Engineer: The starting design is a 65-residue minibinder against a pentapeptide repeat-containing protein from Paenibacillaceae.

Target: MRIHTELTLAEFKELLRSGENHFSNIEVIESGELHDYNLDEVVFEECILTLDFSSSTFRKAKVIDSNIKTCIFANANLSNAEFINNSIEHCIFSHADITGITFVQNSRYSSECTLQDLMELVKE

Starting design: MTEEEYEFLRKLLRLYYQKDYARFKAFKGKELTEEEKEENDKEDEEDFEIIQALFKILDEYKKSQ

Here is the predicted structure of the unmutated complex.
């Protein structure tokens, strides 16, 4: 079993503040909020995240090969983002802007969650 | 709850997420039978209930400090 590098929420926020935008093989497992954050063009690859990103922006972000179960993207701007090959059970996408999103090979409850499924999830 | 108990529960929470990620990676790109899907979904729901309970307990402890 591959073990991720654990970051506290505070450490993760500091890396973002310092300009880091490419995160590989990290985990941030806290009951924590990043409301109204600018995560445009961020890259998460092979990560484990459990964060509340409500009202944050992810324009052109890439979320790839990651476990993002329980993450919240309510009211988030996901325009032109790429969500590829992720586990997304229990995510909330209510009212997110998914204009131009690439949303492929994401798994939800042992089945593919398609873009059409995501279009319904944003209405919830 | 003591600080030692808090740190133990945080470790347990991390182990649940690591277990789940390993399962996701192992089944990546595979076509599951209906029985395998049902078992995986049941395990996911059981894990999620535990995860939610642990988050609640840990959050209440930190707020009480």
């Amino acid at each position: 079993m591959r073990i991720h590098t654990e970051l506290t929420l505070a450490e993760f926020k500091e890396l973002l503040r310092s300009g880091e935008n490419h995160f590989s093989n990290i985990e941030v497992i806290e009951s924590g909020e990043l409301h109204d954050y600018n995560l445009d063009e961020v890259v998460f690859e092979e990560c484990i995240l459990t964060l509340d990103f409500s009202s944050s922006t992810f324009r052109k972000a890439k979320v790839i090969d990651s476990n993002i179960k329980t993450c919240i993207f309510a009211n988030a701007n996901l325009s032109n983002a790429e969500f590829i090959n992720n586990s997304i059970e229990h995510c909330i996408f209510s009212h997110a802007d998914i204009t131009g999103i690439t949303f492929v090979q994401n798994s939800r409850y042992s089945s593919e969650c398609t873009l059409q499924d995501l279009m319904e999830l944003v209405k919830e | 709850m003591t600080e030692e108990e808090y740190e133990f529960l945080r470790k347990l929470l991390r182990l649940y997420y690591q277990k789940d990620y390993a399962r996701f990676k192992a089944f990546k790109g595979k076509e599951l039978t209906e029985e395998e899907k049902e078992e995986n979904d049941k395990e996911d729901e059981e894990d999620f209930e535990i995860i939610q309970a642990l988050f609640k307990i840990l959050d209440e402890y930190k707020k009480s400090q």

How does it sit?

Analyst: Two helices, joined by a loop, lie across the target's loops. From the first, binder R10 and R14 pair with target E6, while binder Y17, Y21 and F24 cover a strip from target I29 and I48 to S87. The second reaches from target S110 past H90 to S31. Every structure and binding effect here is computed, and none is measured. Each change is made to the parent, the best design so far.

Engineer: Binder L13, in the first helix, rests against target I29. In what direction, if any, would L13->N move binding?

Analyst: Downward, in the prediction, and the design has no reliable placement on the target. A polar amide is probably a poor neighbour for the hydrocarbon of I29.

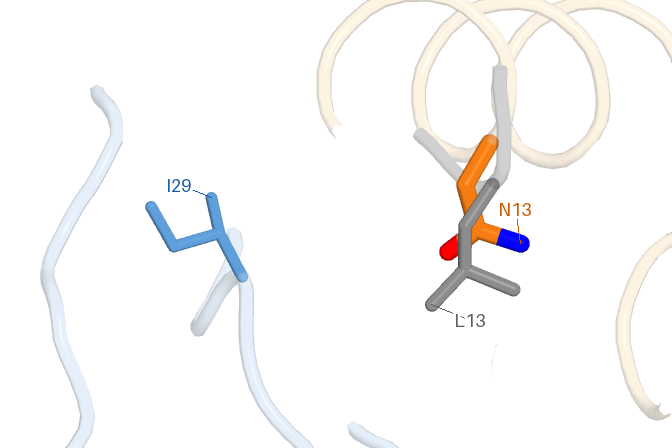
L13->N beside target I29, with the old side chain gray, the new one orange and target residues blue. These views use one predicted model apiece and draw its polar contacts as dashes; only those that persist from model to model count as bonds in the text.

Engineer: Binder F24, also in the first helix, lies on target N86, S87 and S107. Is F24->T likely to be harmful?

Analyst: No, likely neutral by the prediction. Threonine only grazes target K69, S87 and S107, and binder K28 loses its salt bridge to target D65. This polar patch seems not to need a ring.

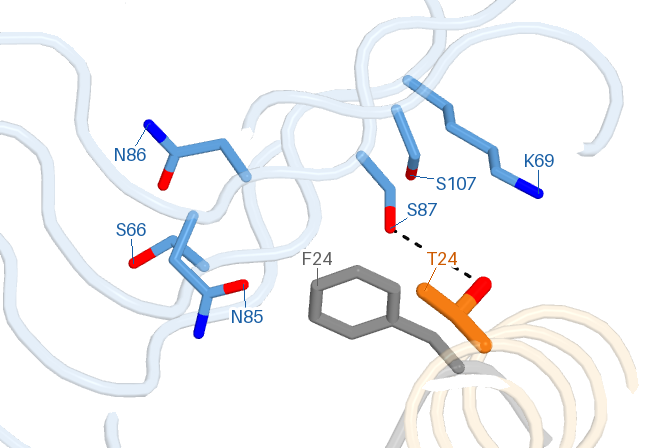
F24->T with target K69, N86, S87 and S107.

Engineer: Back at binder L13, against target I29, tell me what L13->A does to affinity.

Analyst: It leaves predicted affinity about unchanged, although alanine makes no lasting target contact. Taken with asparagine, this suggests that staying nonpolar matters more here than size.

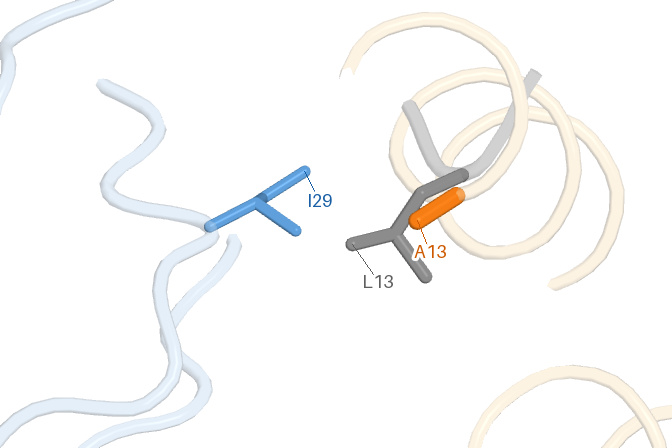
L13->A beside target I29.

Engineer: Binder Y17, in the first helix, covers target I29, I48 and T50 and hydrogen bonds to T70. Does Y17->M weaken the interaction?

Analyst: No, the modelled interaction is essentially unaffected. Methionine brushes target E27, I29, I48 and T50 without the T70 bond. A long, flexible nonpolar chain may cover this largely hydrophobic patch well enough.

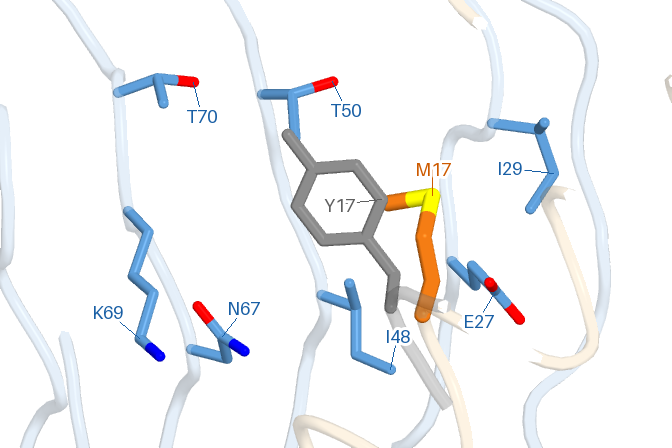
Y17->M with target E27, I29, I48, T50 and T70.

Engineer: Binder E45, in the second helix, just reaches target H90 and Y109. What is the impact of E45->Q on binding strength?

Analyst: Computed strength is about the same. Glutamine keeps only a faint contact with H90, so the charge apparently contributes little in this parent.

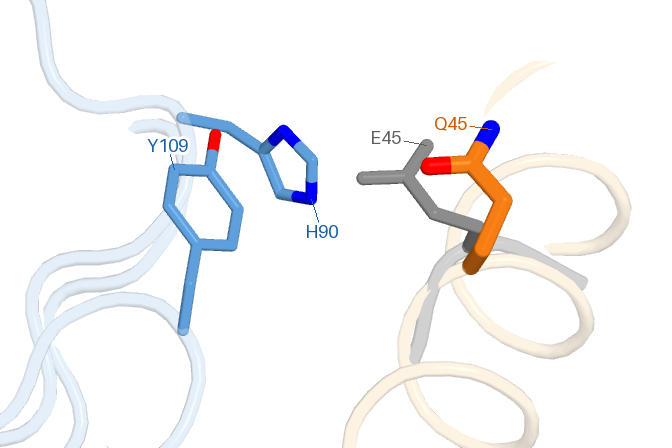
E45->Q near target H90 and Y109.

Engineer: Binder D20, in the first helix, hydrogen bonds to target N67 and lies against K69 in a salt bridge. Compared with the parent, does D20->F improve binding?

Analyst: No, predicted binding declines sharply, and no dependable pose emerges. Phenylalanine can supply neither the charge nor the hydrogen bond, and its bulk may add to the problem.

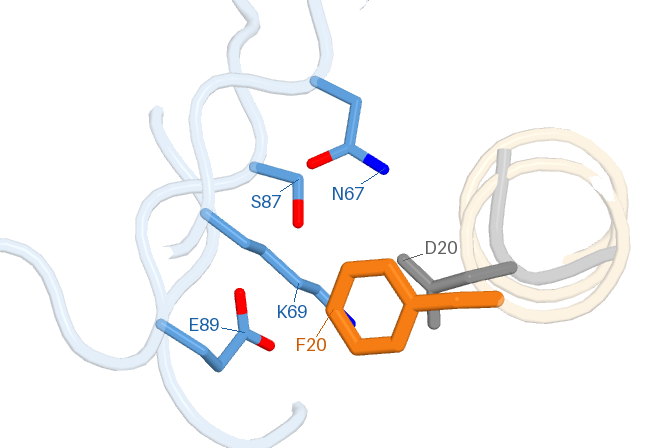
D20->F laid onto the parent's pose, with target N67, K69, S87 and E89.

Engineer: Binder D44, in the second helix, forms a salt bridge with target K69 and a hydrogen bond with H90, close to E89. Which way would D44->I move binding?

Analyst: Upward, as modelled, and this design becomes the parent. Isoleucine settles against target Y109. Binder D41 gains a hydrogen bond to the target's S110 backbone, and binder E45 bonds to target H90 and Y109. Removing a negative charge near E89 and adding nonpolar contact probably outweighs the lost polar bonds.

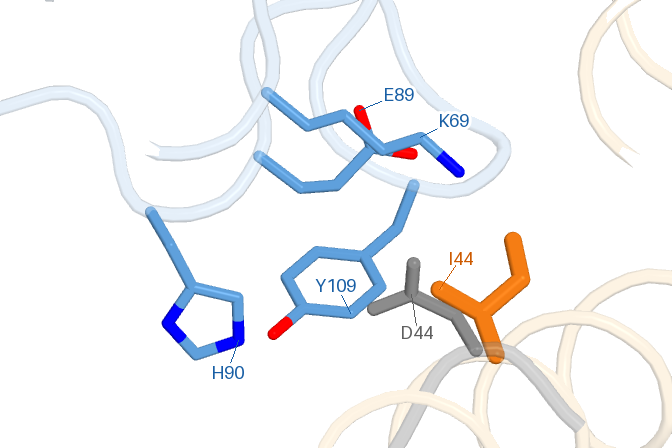
D44->I among target K69, E89, H90 and Y109.

Engineer: Binder K25, in the first helix, has only a glancing contact with target E46. Is K25->R likely to do harm?

Analyst: No, it is predicted to be neutral. Arginine rests against target D65. Either positive side chain seems to suit this acidic neighbourhood, and the parent keeps lysine.

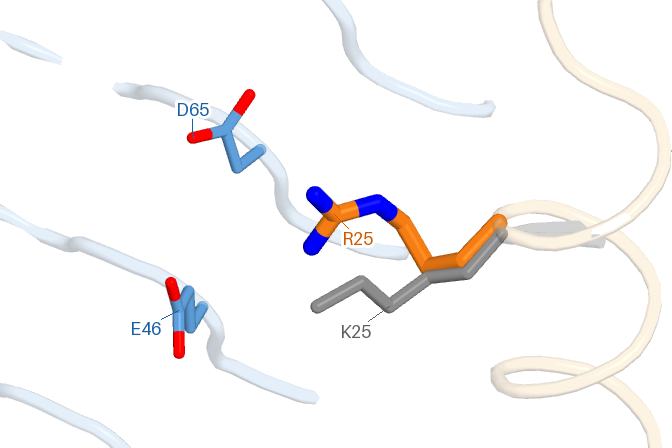
K25->R near target E46 and D65.

Engineer: Binder D59, late in the second helix, sits against target S31. Tell me what D59->N does to affinity.

Analyst: It raises predicted affinity, so the parent now carries D44->I + D59->N. Asparagine hydrogen bonds to S31, and binder R14 gains a bond to the target's H4 backbone, though hydrogen bonds from binder R10, Q18 and E45 drop out. A neutral amide may suit a site next to target E30 better than an acid does.

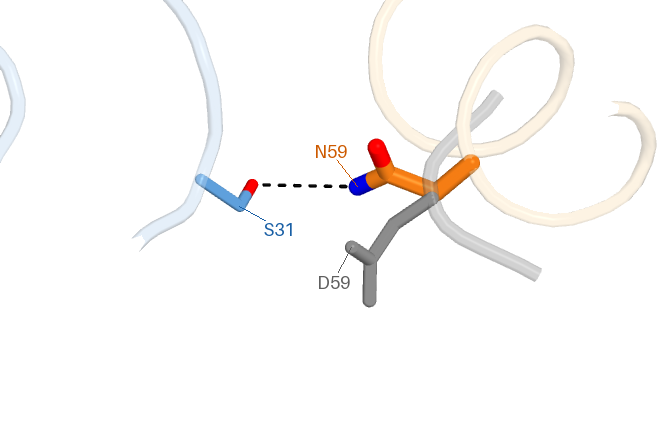
D59->N beside target S31.

Engineer: Binder I44 rests on target Y109. Does the reversal I44->D weaken the interaction?

Analyst: Yes, it greatly weakens the modelled interaction. Aspartate recovers its bonds to target K69 and H90 but presses against E89, and binder E45 loses its bond to Y109. This supports the inference that a salt bridge does not pay for sitting beside a like charge here.

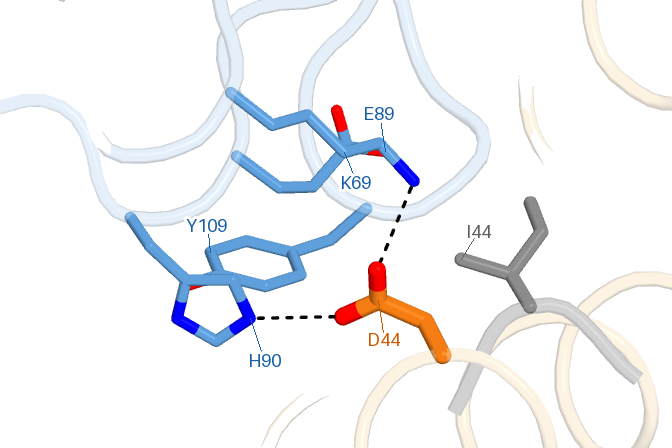
I44->D among target K69, E89, H90 and Y109.

Engineer: Binder D41, in the second helix, lies on target Y109 and hydrogen bonds to both the side chain and backbone of S110. What is the impact of D41->N?

Analyst: Predicted binding strength decreases. Asparagine still touches Y109 and bonds to S110, but its backbone partner shifts from S110 to Y109, and binder K37's backbone loses its bond to S110. A carboxylate, which accepts hydrogen bonds at both oxygens, probably fits this loop better.

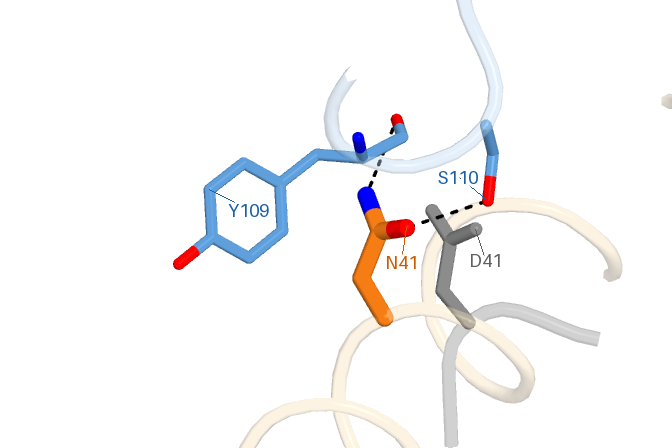
D41->N with target Y109 and S110.

Engineer: Again at binder I44, on target Y109, does I44->Y improve binding over the parent?

Analyst: No, computed binding declines. Tyrosine spreads across target K69, E89, H90 and Y109, while the binder K37 backbone bond to target S110 disappears. The wider contact brings no benefit, perhaps because the ring crowds charged groups that a compact isoleucine leaves free.

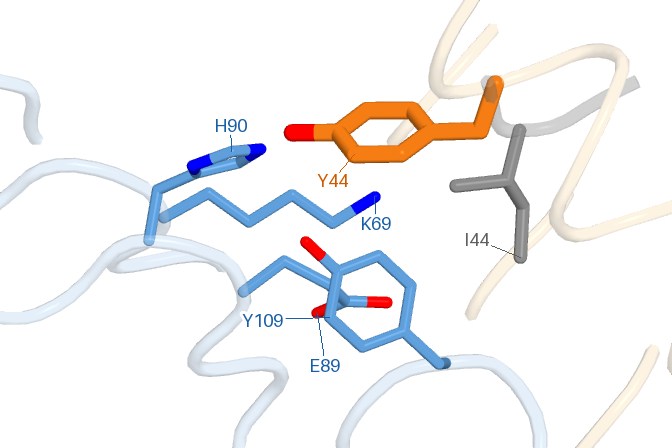
I44->Y among target K69, E89, H90 and Y109.

Engineer: Binder D20 still pairs with target N67 and K69. In what direction, if any, would D20->L move binding?

Analyst: Steeply downward in the prediction, with no trustworthy pose. Leucine is much closer to aspartate in size than phenylalanine is, so the missing charge and hydrogen bond are the likelier explanation for both results.

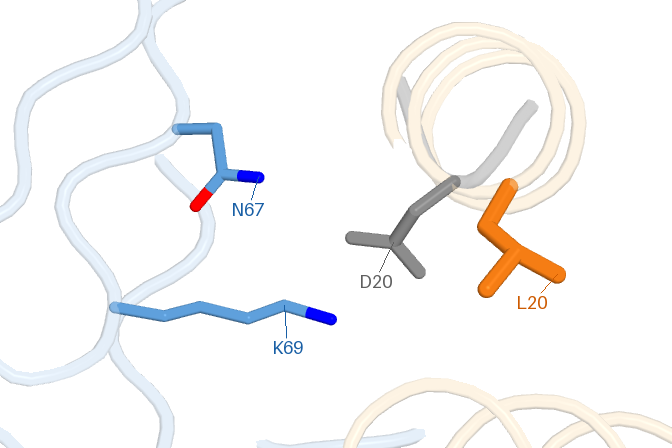
D20->L laid onto the parent's pose, with target N67 and K69.

Engineer: Binder D41 holds target S110 and touches Y109. Is D41->R likely to be harmful?

Analyst: Yes, the prediction is that it is very harmful. Arginine only skims those residues, and binder K37 loses its hold on S110 too. A long, positive hydrogen bond donor seems even less able than asparagine to replace a short acceptor.

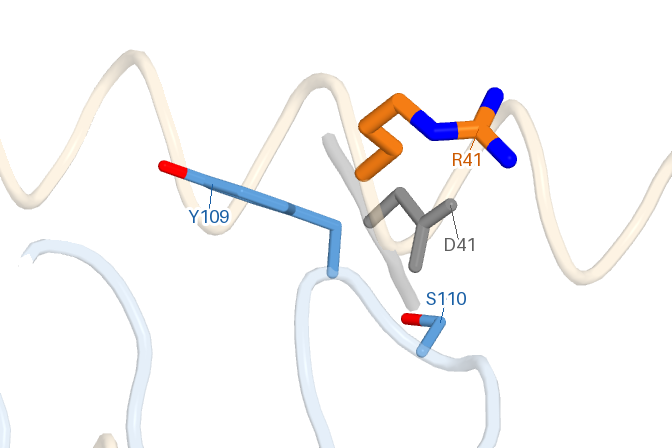
D41->R with target Y109 and S110.

Engineer: Binder K28, in the connecting loop, leans on target N85. Tell me what K28->Y does to affinity.

Analyst: It lowers predicted affinity a great deal. Tyrosine touches target N85, Q105 and S107 and bonds to the Q105 backbone, so its own contacts do not explain the drop. Elsewhere, binder R14 and K37 lose their bonds to the target's H4 backbone and S110, which may mean the ring shifts the whole binder.

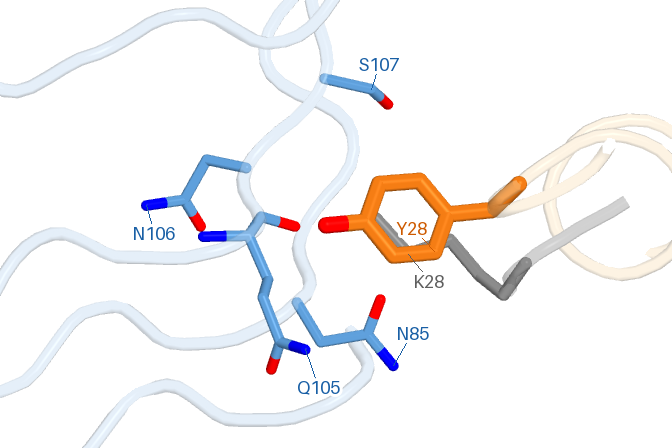
K28->Y with target N85, Q105, N106 and S107.

Engineer: Binder F55, in the second helix, lies over target I29, E30 and T50. Does F55->H weaken the interaction?

Analyst: No, the modelled interaction tightens, and H55 joins I44 and N59 in the parent. Histidine makes only light contact with target I29 and S31, so the contacts offer no clear reason. A smaller, more polar ring may be more comfortable near E30 and S31.

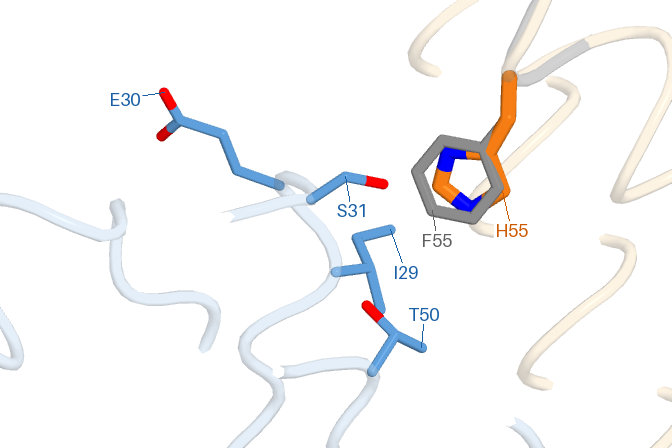
F55->H with target I29, E30, S31 and T50.

Engineer: Binder Y17 now covers target I29, I48 and T50. What is the impact of Y17->L?

Analyst: Computed binding strength decreases. Leucine keeps I29 and I48 but misses T50, which binder H55 now touches, and binder K25 loses a salt bridge to target E46. Tyrosine and methionine both reach T50, so length may matter, although the methionine design has a different parent.

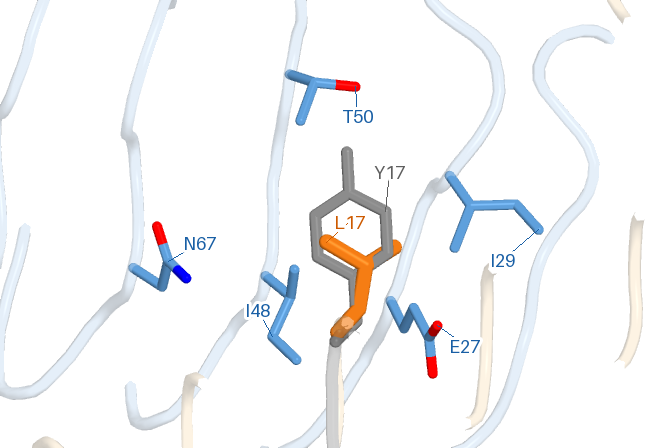
Y17->L with target I29, I48 and T50.

Engineer: Binder E45 hydrogen bonds to target Y109. Compared with the parent, does E45->D improve binding?

Analyst: No, predicted binding is on a par. The shorter acid keeps that bond and also lies against Y109. With the glutamine result, this suggests a tolerant position, and glutamate stays.

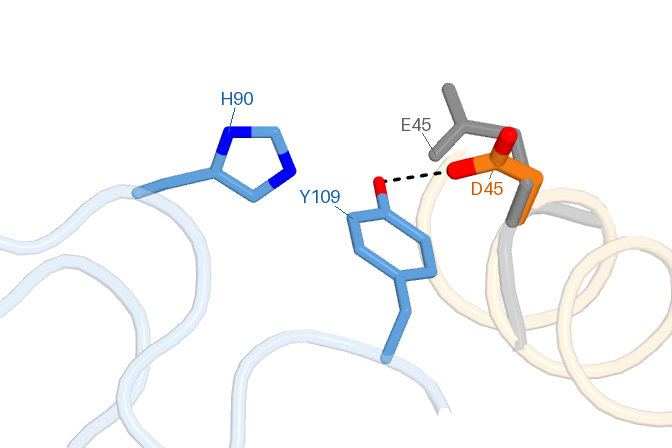
E45->D near target H90 and Y109.

Engineer: Binder F48, in the second helix, rests on target T70 and H90. Which way would F48->L move binding?

Analyst: Far downward, as modelled. Leucine leaves both and touches target K69 instead. Being nonpolar is apparently not enough, and the broad, flat ring is probably what spans T70 and H90.

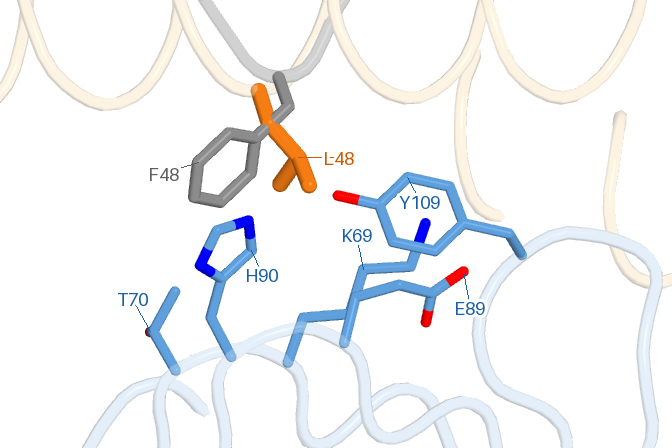
F48->L with target K69, T70, E89 and H90.

Engineer: Which design comes out best overall?

Analyst: The one carrying D44->I + F55->H + D59->N. It is predicted to bind far better than the start, with a confidently modelled interface.

Final design: MTEEEYEFLRKLLRLYYQKDYARFKAFKGKELTEEEKEENDKEIEEDFEIIQALHKILNEYKKSQ

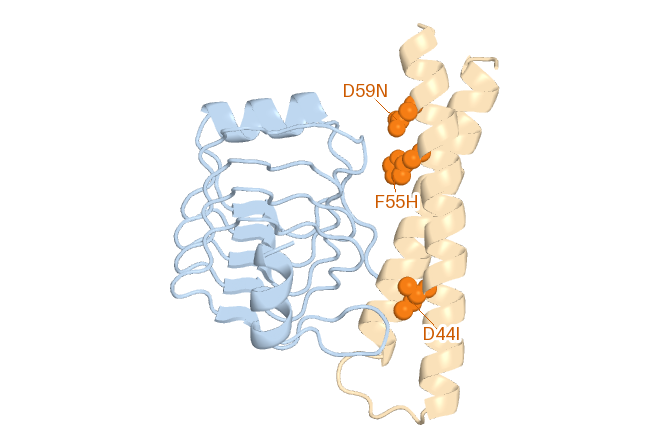
The final complex, with the target pale blue, the binder pale orange and the side chains that differ from the start as orange spheres.

Engineer: So what does this target want from a binder?

Analyst: The predictions favor aspartate at binder 20 for target N67 and K69, aspartate at 41 for target S110, and phenylalanine at 48 across target T70 and H90. They favor a compact hydrophobic side chain at binder 44 against target Y109, a long one at 17 over target I29, I48 and T50, and a nonpolar one, even a small one, at 13.

Near target E30 and S31, they prefer histidine at binder 55 and asparagine at 59, although neither holds a steady contact in the final model. Binder R10, R14 and Y21 also sit in the interface, but no design varies them. Binder 24, 25 and 45 tolerate the changes tried.

The predictions argue against an acid at binder 44 beside target E89, tyrosine at 44 or 28, hydrophobic replacements at 20, asparagine at 13, asparagine or arginine at 41, and leucine at 17 or 48. On this surface, matching the local charge and shape appears to count for more than adding contact.